The target is large ribosomal subunit protein bL21 from Ureaplasma parvum serovar 3.

Target sequence: MFAIFQTGGKQYKVQQGEKIYVEKLDLEVGSKISFDQVIMVEGSVGTPFVKNAVVNATVIKQGKQKKINIIKFKSKKHHLKRQGHRQPYTQLVIDSISVK

Starting antibody Fv, with heavy (HC) and light (LC) chains each numbered sequentially: VH: QLQLQESGPGLVKPSETLTLTCTVSGGSISTGFYRWVWIRQPPGKGLEWIGHIGRYIFPSYNPSLKSRVTVSVDTSKNQFSLKLNSVAATDTALYYCARSGGYTIGRPFDIWGQGTLVTVSS VL: QSALTQPASVSGSPGQSITISCTGTSSDVEYSDYVSWYQQHPGKAPELMIYKVSKRPSGVSDRFSGSKSGNTASLTISGLQAEDEADYYCSSRADPNTLVFGGGTKLTVL

Predicted complex (target, then binder):
Amino acid sequence: MFAIFQTGGKQYKVQQGEKIYVEKLDLEVGSKISFDQVIMVEGSVGTPFVKNAVVNATVIKQGKQKKINIIKFKSKKHHLKRQGHRQPYTQLVIDSISVK
Amino acid sequence: QLQLQESGPGLVKPSETLTLTCTVSGGSISTGFYRWVWIRQPPGKGLEWIGHIGRYIFPSYNPSLKSRVTVSVDTSKNQFSLKLNSVAATDTALYYCARSGGYTIGRPFDIWGQGTLVTVSS
Amino acid sequence: QSALTQPASVSGSPGQSITISCTGTSSDVEYSDYVSWYQQHPGKAPELMIYKVSKRPSGVSDRFSGSKSGNTASLTISGLQAEDEADYYCSSRADPNTLVFGGGTKLTVL
């Protein structure tokens, strides 16, 4: 059984046991989360959300995407600059999908 | 300023269910990743965590009470509630509701209600 | 998860410094940055004094400080005053989904 839920303005298609990366959530690793903005569960489509549908998840990692090194050359002095950019994320494992 | 106020019966008979409600004003229960918490303090004794819930926070309970307790949230009324089944004299206590922030940006138990005394007596 | 252990009582004279301990497991204290302290005067709700081990909320006197070492967190009150006479509770998370309080410490100002 799969569901599509919404968080952080993005939609995610998930099954129980799946690990996904979402926009950072302000929660520590091990936190248990319930998402009730479920757009679709197999066999039911929400208007806009499926009533009594919940996606339960656990935070398994808080991190940033791999650093992207940007090398810039400026002037004849040949300055080497390194800039890192890392997008924050939260990794979740989907514990269950329930419909009451 | 966000404020919390407990409401419910002051007297409950043994074996009945205690229901308490906490009303949140000056802010929204749906905003952020706050835990909305029930805590009790028996007369002359220390603080005991009962359980918590949040807009996105799965309910969790004190293991010693887990079989009898349920917490719930009603976002449309800006309230959260405690049900404690099968009460006994040992459940007589001052019951507080409180807010606990996310541990990265919020503060734990930074806002408390005034407390409501519940007596379990025949 | 386990209880946080505090002494039942401590006492001090005005102007002295006192320390209240809070001992738990390594997961409750040593490896956790989420230890907090609450002051409760008689008939009043608890108030947050220290969070994240050592941070003070605005409005809390700098006479209050927090620290930890190993499995023990400490609240230190310097320049002890009569108004500091109260019950003090530590709290931590036993895991991210479970909250725990210490048993409480009664501070008497002699």

All structures and effects on binding described here are computed predictions, not laboratory measurements.

## Candidate 1: HC 103, LC 96 and 97

HC Y103->F, LC P96->L and LC N97->Y are applied to the starting design. HC Y103 rests against target E28, LC P96 against target E28 and G30, and LC N97 hydrogen-bonds to the target backbone at G30 and K32. The candidate is predicted to bind worse. It has no reliable pose, and the effects of the replacements cannot be separated.

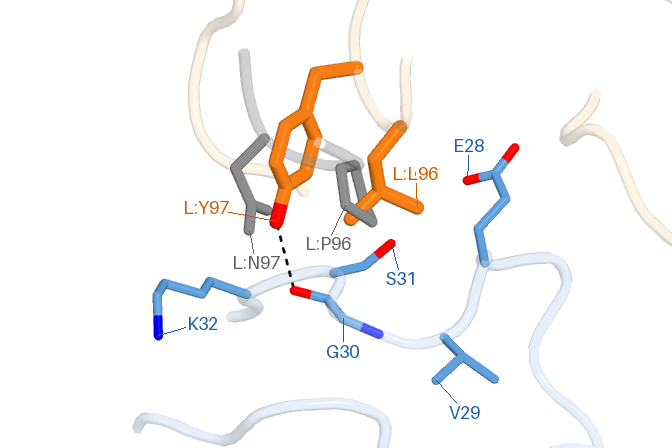
LC P96->L and N97->Y beside target E28 to K32, with old side chains gray, new ones orange and target residues blue. The close-ups each come from a single predicted structure, whose polar contacts are dashed; some don't hold up in repeat predictions, and the text doesn't count them.

## Candidate 2: HC 56, LC 93 and 96

This candidate combines HC Y56->N, LC R93->I and LC P96->L. HC Y56 pairs backbone to backbone with target S34, LC R93 forms a salt bridge with target E28, and LC P96 touches target E28 and G30. Predicted affinity decreases sharply, and the binding arrangement is uncertain. Losing a positive charge beside E28 may contribute.

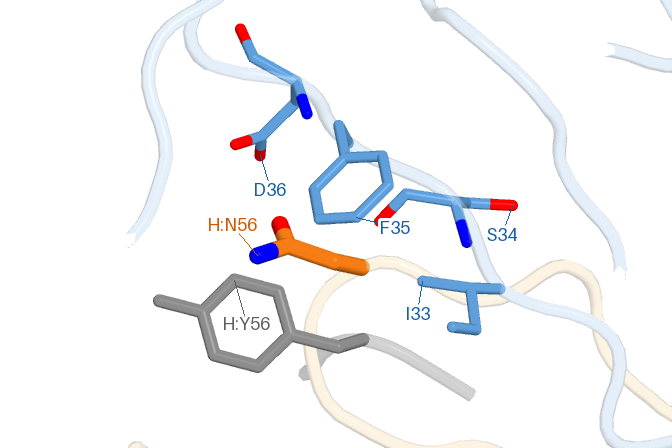
HC Y56->N, overlaid on the earlier pose, near target I33 to D36.

## Candidate 3: HC 55

HC R55->N replaces the CDR-H2 arginine that forms a salt bridge with target D36. It comes out behind in the prediction, with no dependable placement. Asparagine is shorter and neutral, so loss of the charge pair is the likely cause.

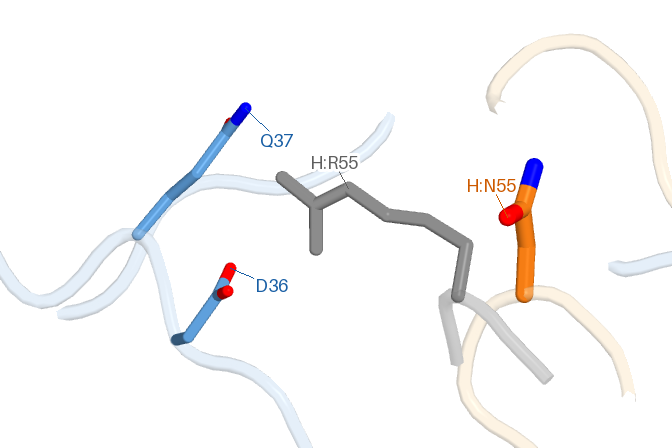
HC R55->N beside target D36 and Q37.

## Candidate 4: HC 102 and 103, LC 97

The replacements are HC G102->Y, HC Y103->R and LC N97->E. HC G102 grazes target D26, HC Y103 lies against target E28, and LC N97 bonds to the backbone of target G30 and K32. Together they are predicted to diminish binding. No trustworthy pose emerges, so crowding in CDR-H3 and loss of the asparagine's bonds are only possibilities.

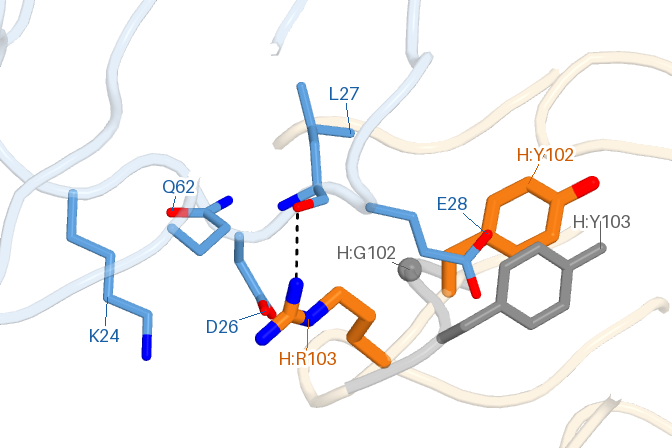
HC Y103->R and G102->Y near target D26, L27 and E28.

## Candidate 5: HC 35

HC R35->Y changes a CDR-H1 residue in marginal contact with target S31. Predicted affinity decreases, and the pose is unresolved. So faint a contact does not explain the result, though a positive charge may be useful near the target's acidic D26 to E28 loop.

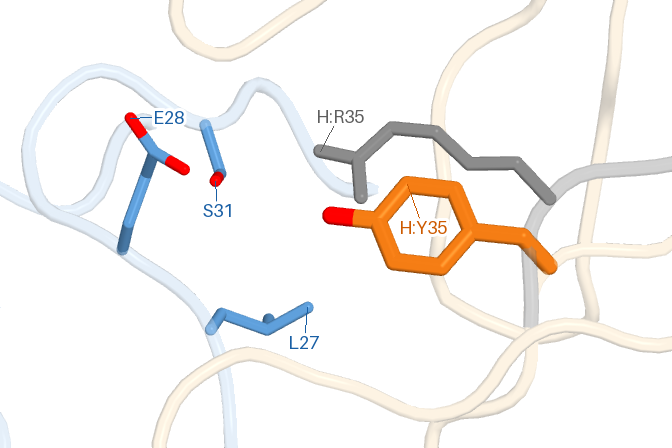
HC R35->Y near target L27, E28 and S31.

## Candidate 6: LC 96

LC P96->E swaps the CDR-L3 proline that sits against target E28 and G30. This candidate is predicted to bind far worse, leaving the starting design as the current lead. Its contacts cannot be assigned, but repulsion between the new glutamate and target E28 is plausible.

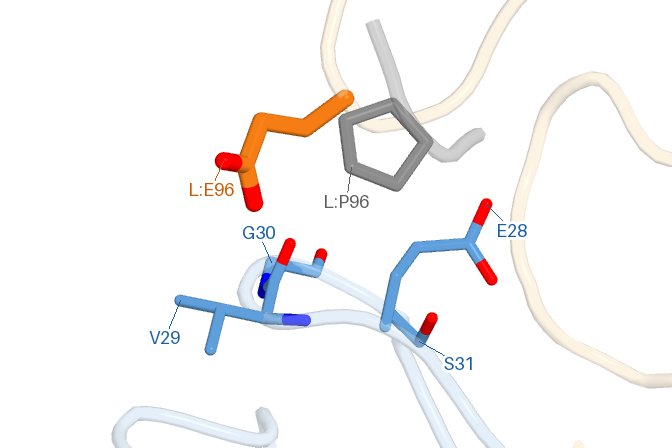
LC P96->E, overlaid on the earlier pose, beside target E28 to S31.

## Candidate 7: HC 103

HC Y103->K replaces the CDR-H3 ring lying against target E28. The change is predicted to boost binding, and this becomes the current lead. The lysine lies along target L27 and E28 and hydrogen-bonds to the L27 backbone, while HC R35 gains a salt bridge with E28. A flexible, positive side chain probably suits this acidic loop better than a ring does.

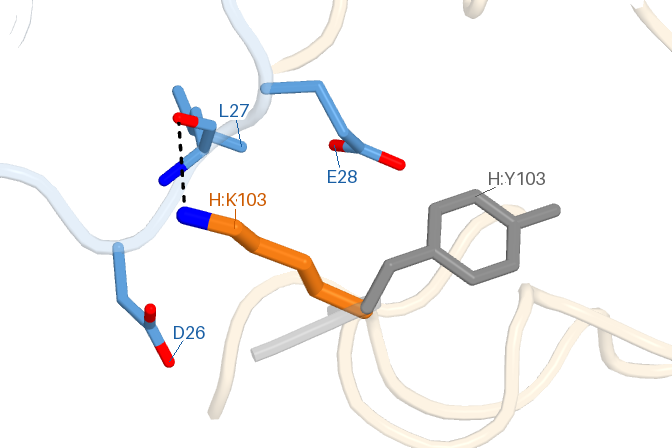
HC Y103->K beside target D26, L27 and E28.

## Candidate 8: HC 103

HC K103->H exchanges the lysine that touches target L27 and E28 and bonds to the L27 backbone. The candidate falls behind the current lead in the prediction. Histidine contacts target D26, L27 and E28 without that bond, and HC T104 gains packing and a backbone hydrogen bond with D26. These additions apparently cannot make up for lysine's reach and steady charge.

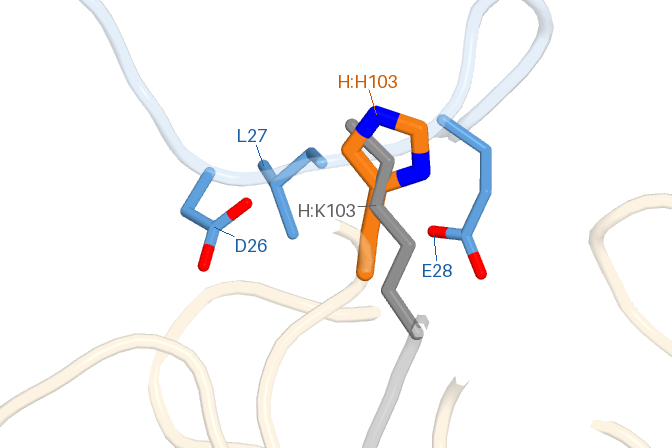
HC K103->H beside target D26, L27 and E28.

## Candidate 9: LC 96

LC P96->V alters a proline that now touches target E28, G30 and S31. Predicted affinity is essentially unchanged, and proline stays. Valine keeps the E28 and G30 contacts, while HC I105 settles against target D26 and L27. Given the glutamate result, this site seems to favor a small nonpolar residue without requiring the proline ring.

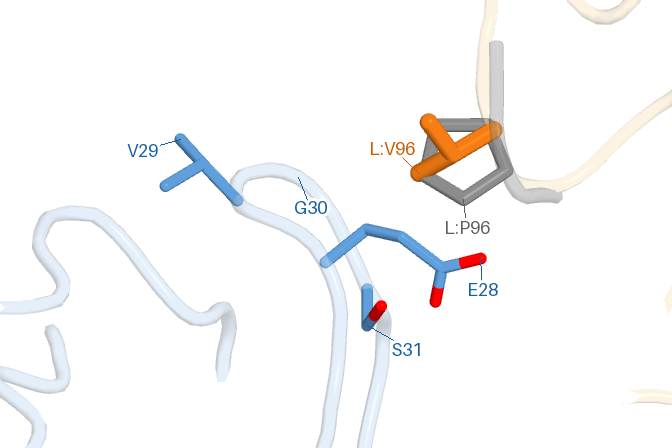
LC P96->V beside target E28 to S31.

## Candidate 10: HC 58

HC F58->S shrinks a CDR-H2 residue that pairs with the backbone of target K32 and leans on target K32, I33 and N56. It is predicted to bind better and joins HC K103 in the current lead. Serine gives up N56 but keeps the other contacts, adding hydrogen bonds to the target backbone from K32 to S34 and to the S34 side chain. HC K103 also reaches target D26. The polar edge of this target strand likely suits a small hydroxyl group.

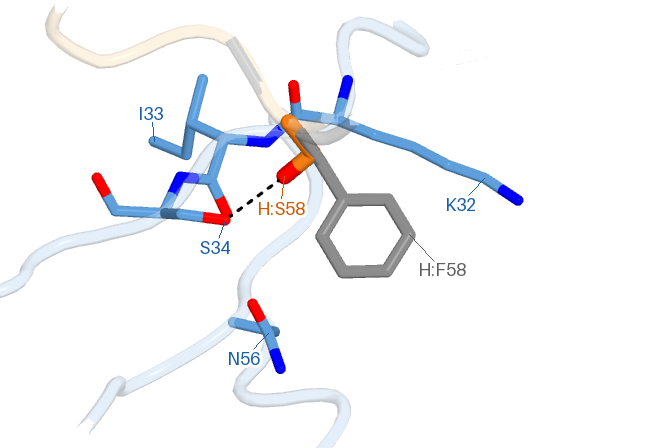
HC F58->S beside target K32, I33, S34 and N56.

## Candidate 11: HC 57, 58 and 103

HC I57->V, HC S58->E and HC K103->Y come together. The isoleucine only brushes target L27, K32 and I33, the serine bonds along target K32 to S34, and the lysine spans target D26 to E28. The set comes out far behind in the prediction, without a reliable pose. It removes both favorable replacements, which probably accounts for much of the loss.

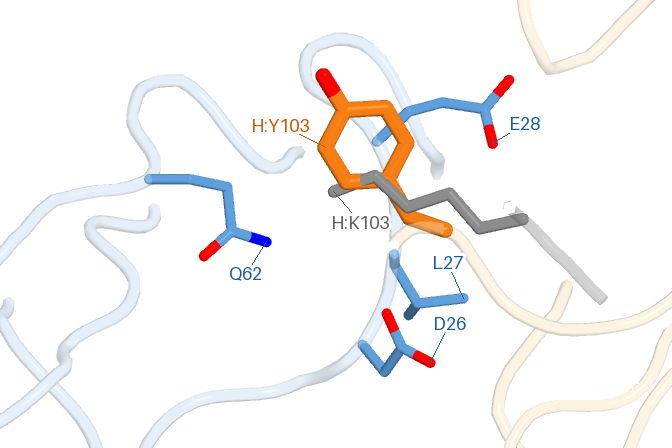
HC K103->Y near target D26, L27, E28 and Q62.

## Candidate 12: HC 33 and 57, LC 97

This candidate carries HC F33->R, HC I57->V and LC N97->P. HC F33 covers target L25 to L27, HC I57 lightly touches target L27, K32 and I33, and LC N97 bonds to the backbone of target G30 and K32. Predicted affinity decreases greatly, and no clear arrangement is found. Arginine is a poor partner for leucines and proline cannot donate hydrogen bonds, so either could contribute.

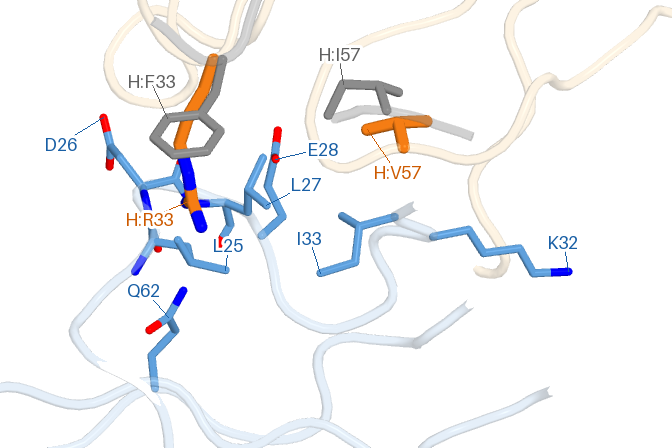
HC F33->R and I57->V, overlaid on the earlier pose, near target L25 to E28, K32 and I33.

## Candidate 13: HC 58 and 107, LC 97

Here the replacements are HC S58->G, HC R107->G and LC N97->S. HC S58 and LC N97 hydrogen-bond to the target's G30 to S34 strand, and HC R107 forms a salt bridge with target E28. The combination is predicted to diminish binding severely. The pose is uncertain, but lost polar contacts and looser, glycine-containing loops are both plausible causes.

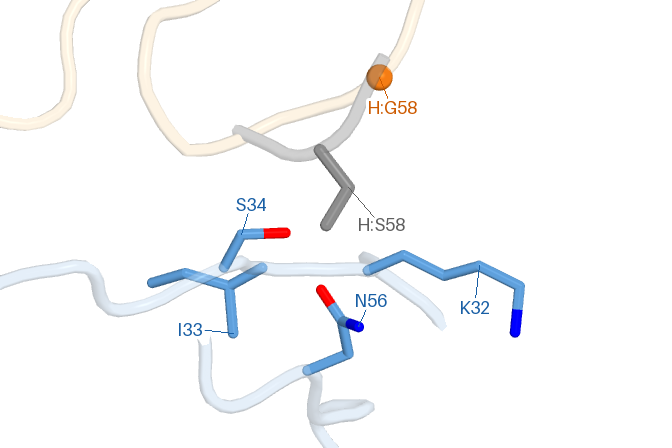
HC S58->G beside target K32, I33, S34 and N56.

## Candidate 14: LC 34

LC Y34->D changes a CDR-L1 residue with no consistent target contact. The candidate is predicted to bind worse. The aspartate sits close to target E28, and HC K103 loses its contacts with target D26 and L27, although HC I105 now touches target D26 and LC N97 touches target S31. Repulsion between like charges probably unsettles the fit around the acidic loop.

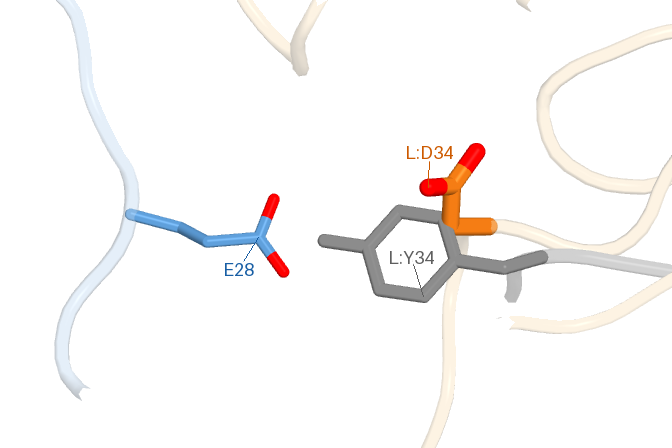
LC Y34->D near target E28.

## Candidate 15: HC 34 and 108, LC 99

HC Y34->L, HC P108->A and LC L99->R all replace residues that lack lasting contact with the target. Predicted affinity increases, and all three enter the current lead. The new residues make no steady contact either, but others shift. HC K103 gains a salt bridge with target D26, and LC Y34 meets target E28 and hydrogen-bonds to it. Meanwhile HC F33 leaves target D26, and the side-chain bonds from HC S58 and HC K103 to the backbone of target K32 and L27, respectively, disappear. The benefit is presumably indirect, through loop positioning, and cannot be assigned to one replacement.

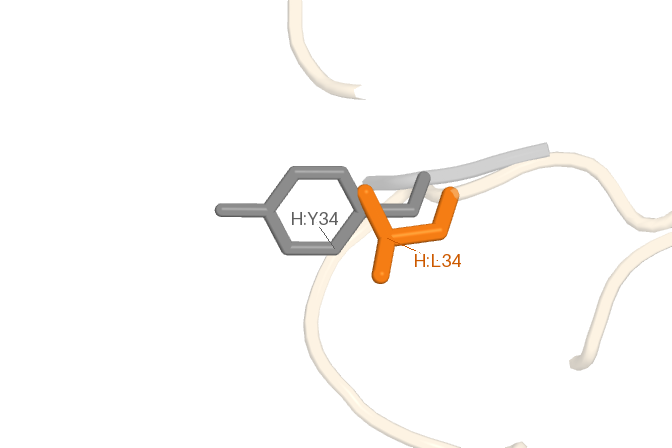
HC Y34->L, with no target residue close enough to draw.

## Candidate 16: HC 58

HC S58->V replaces the serine that pairs with target K32 and hydrogen-bonds to target I33 and S34. Valine comes out behind in the prediction. It keeps the backbone pairing and lies against K32 to S34, but the other hydrogen bonds are gone. As with phenylalanine, nonpolar contact seems a poor substitute for the hydroxyl.

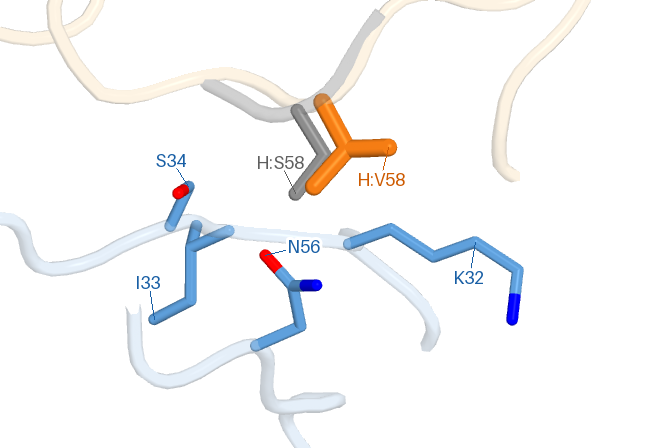
HC S58->V beside target K32, I33, S34 and N56.

## Candidate 17: LC 97

LC N97->Y enlarges the residue that bonds to the backbone of target G30 and K32 and touches target S31 and K32. It is predicted to bind much worse and is not kept. Tyrosine retains only packing against K32, and HC S58 no longer packs against target I33. The ring is probably too bulky to reproduce the amide's close bonding to the strand.

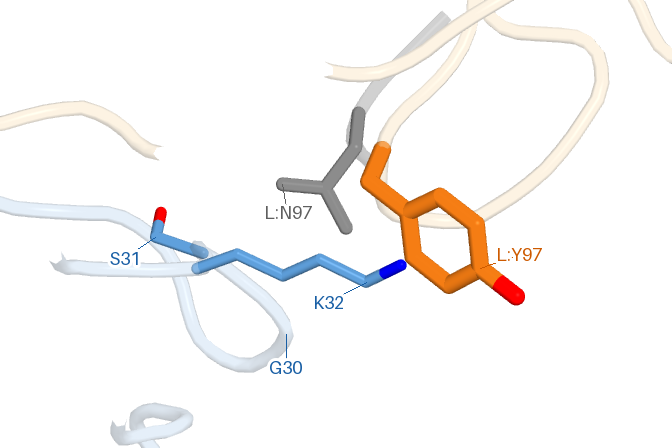
LC N97->Y beside target G30, S31 and K32.

## Best design

Candidate 15 ranks highest and is predicted to bind far better than the starting design. It carries HC Y34->L, HC F58->S, HC Y103->K, HC P108->A and LC L99->R, and its interface is modelled with confidence.

Final sequence: VH: QLQLQESGPGLVKPSETLTLTCTVSGGSISTGFLRWVWIRQPPGKGLEWIGHIGRYISPSYNPSLKSRVTVSVDTSKNQFSLKLNSVAATDTALYYCARSGGKTIGRAFDIWGQGTLVTVSS VL: QSALTQPASVSGSPGQSITISCTGTSSDVEYSDYVSWYQQHPGKAPELMIYKVSKRPSGVSDRFSGSKSGNTASLTISGLQAEDEADYYCSSRADPNTRVFGGGTKLTVL

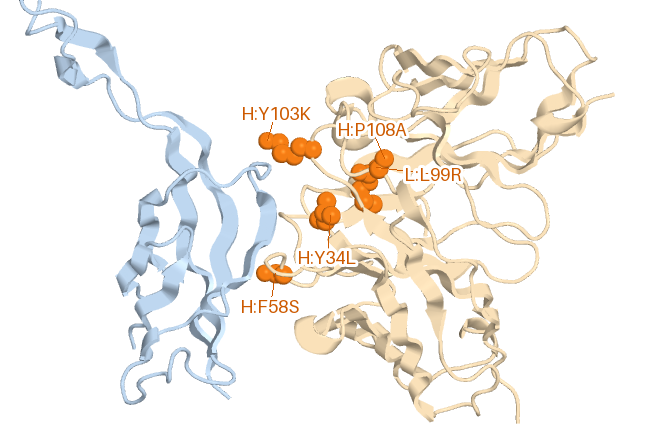
The whole final complex, with the target pale blue, the binder pale orange and side chains that differ from the start as orange spheres.

## What this target wants

The predictions favor positive side chains facing the target's acidic residues: HC K103 at D26, HC R35 and HC R107 at E28, and HC R55 at D36. LC Y34 adds a hydrogen bond to target E28, while the aromatic HC F33 covers target L25 and L27.

Along the target's G30 to S34 strand, they favor compact hydrogen-bonding residues, namely serine at HC 58 and asparagine at LC 97. Backbone pairing from HC Y56 and a small nonpolar residue at LC 96 complete this edge.

The predictions disfavor acidic residues near target E28 (LC 34 and 96), rings at HC 103 and LC 97, nonpolar side chains at HC 58, and loss of the arginines at HC 35 and 55.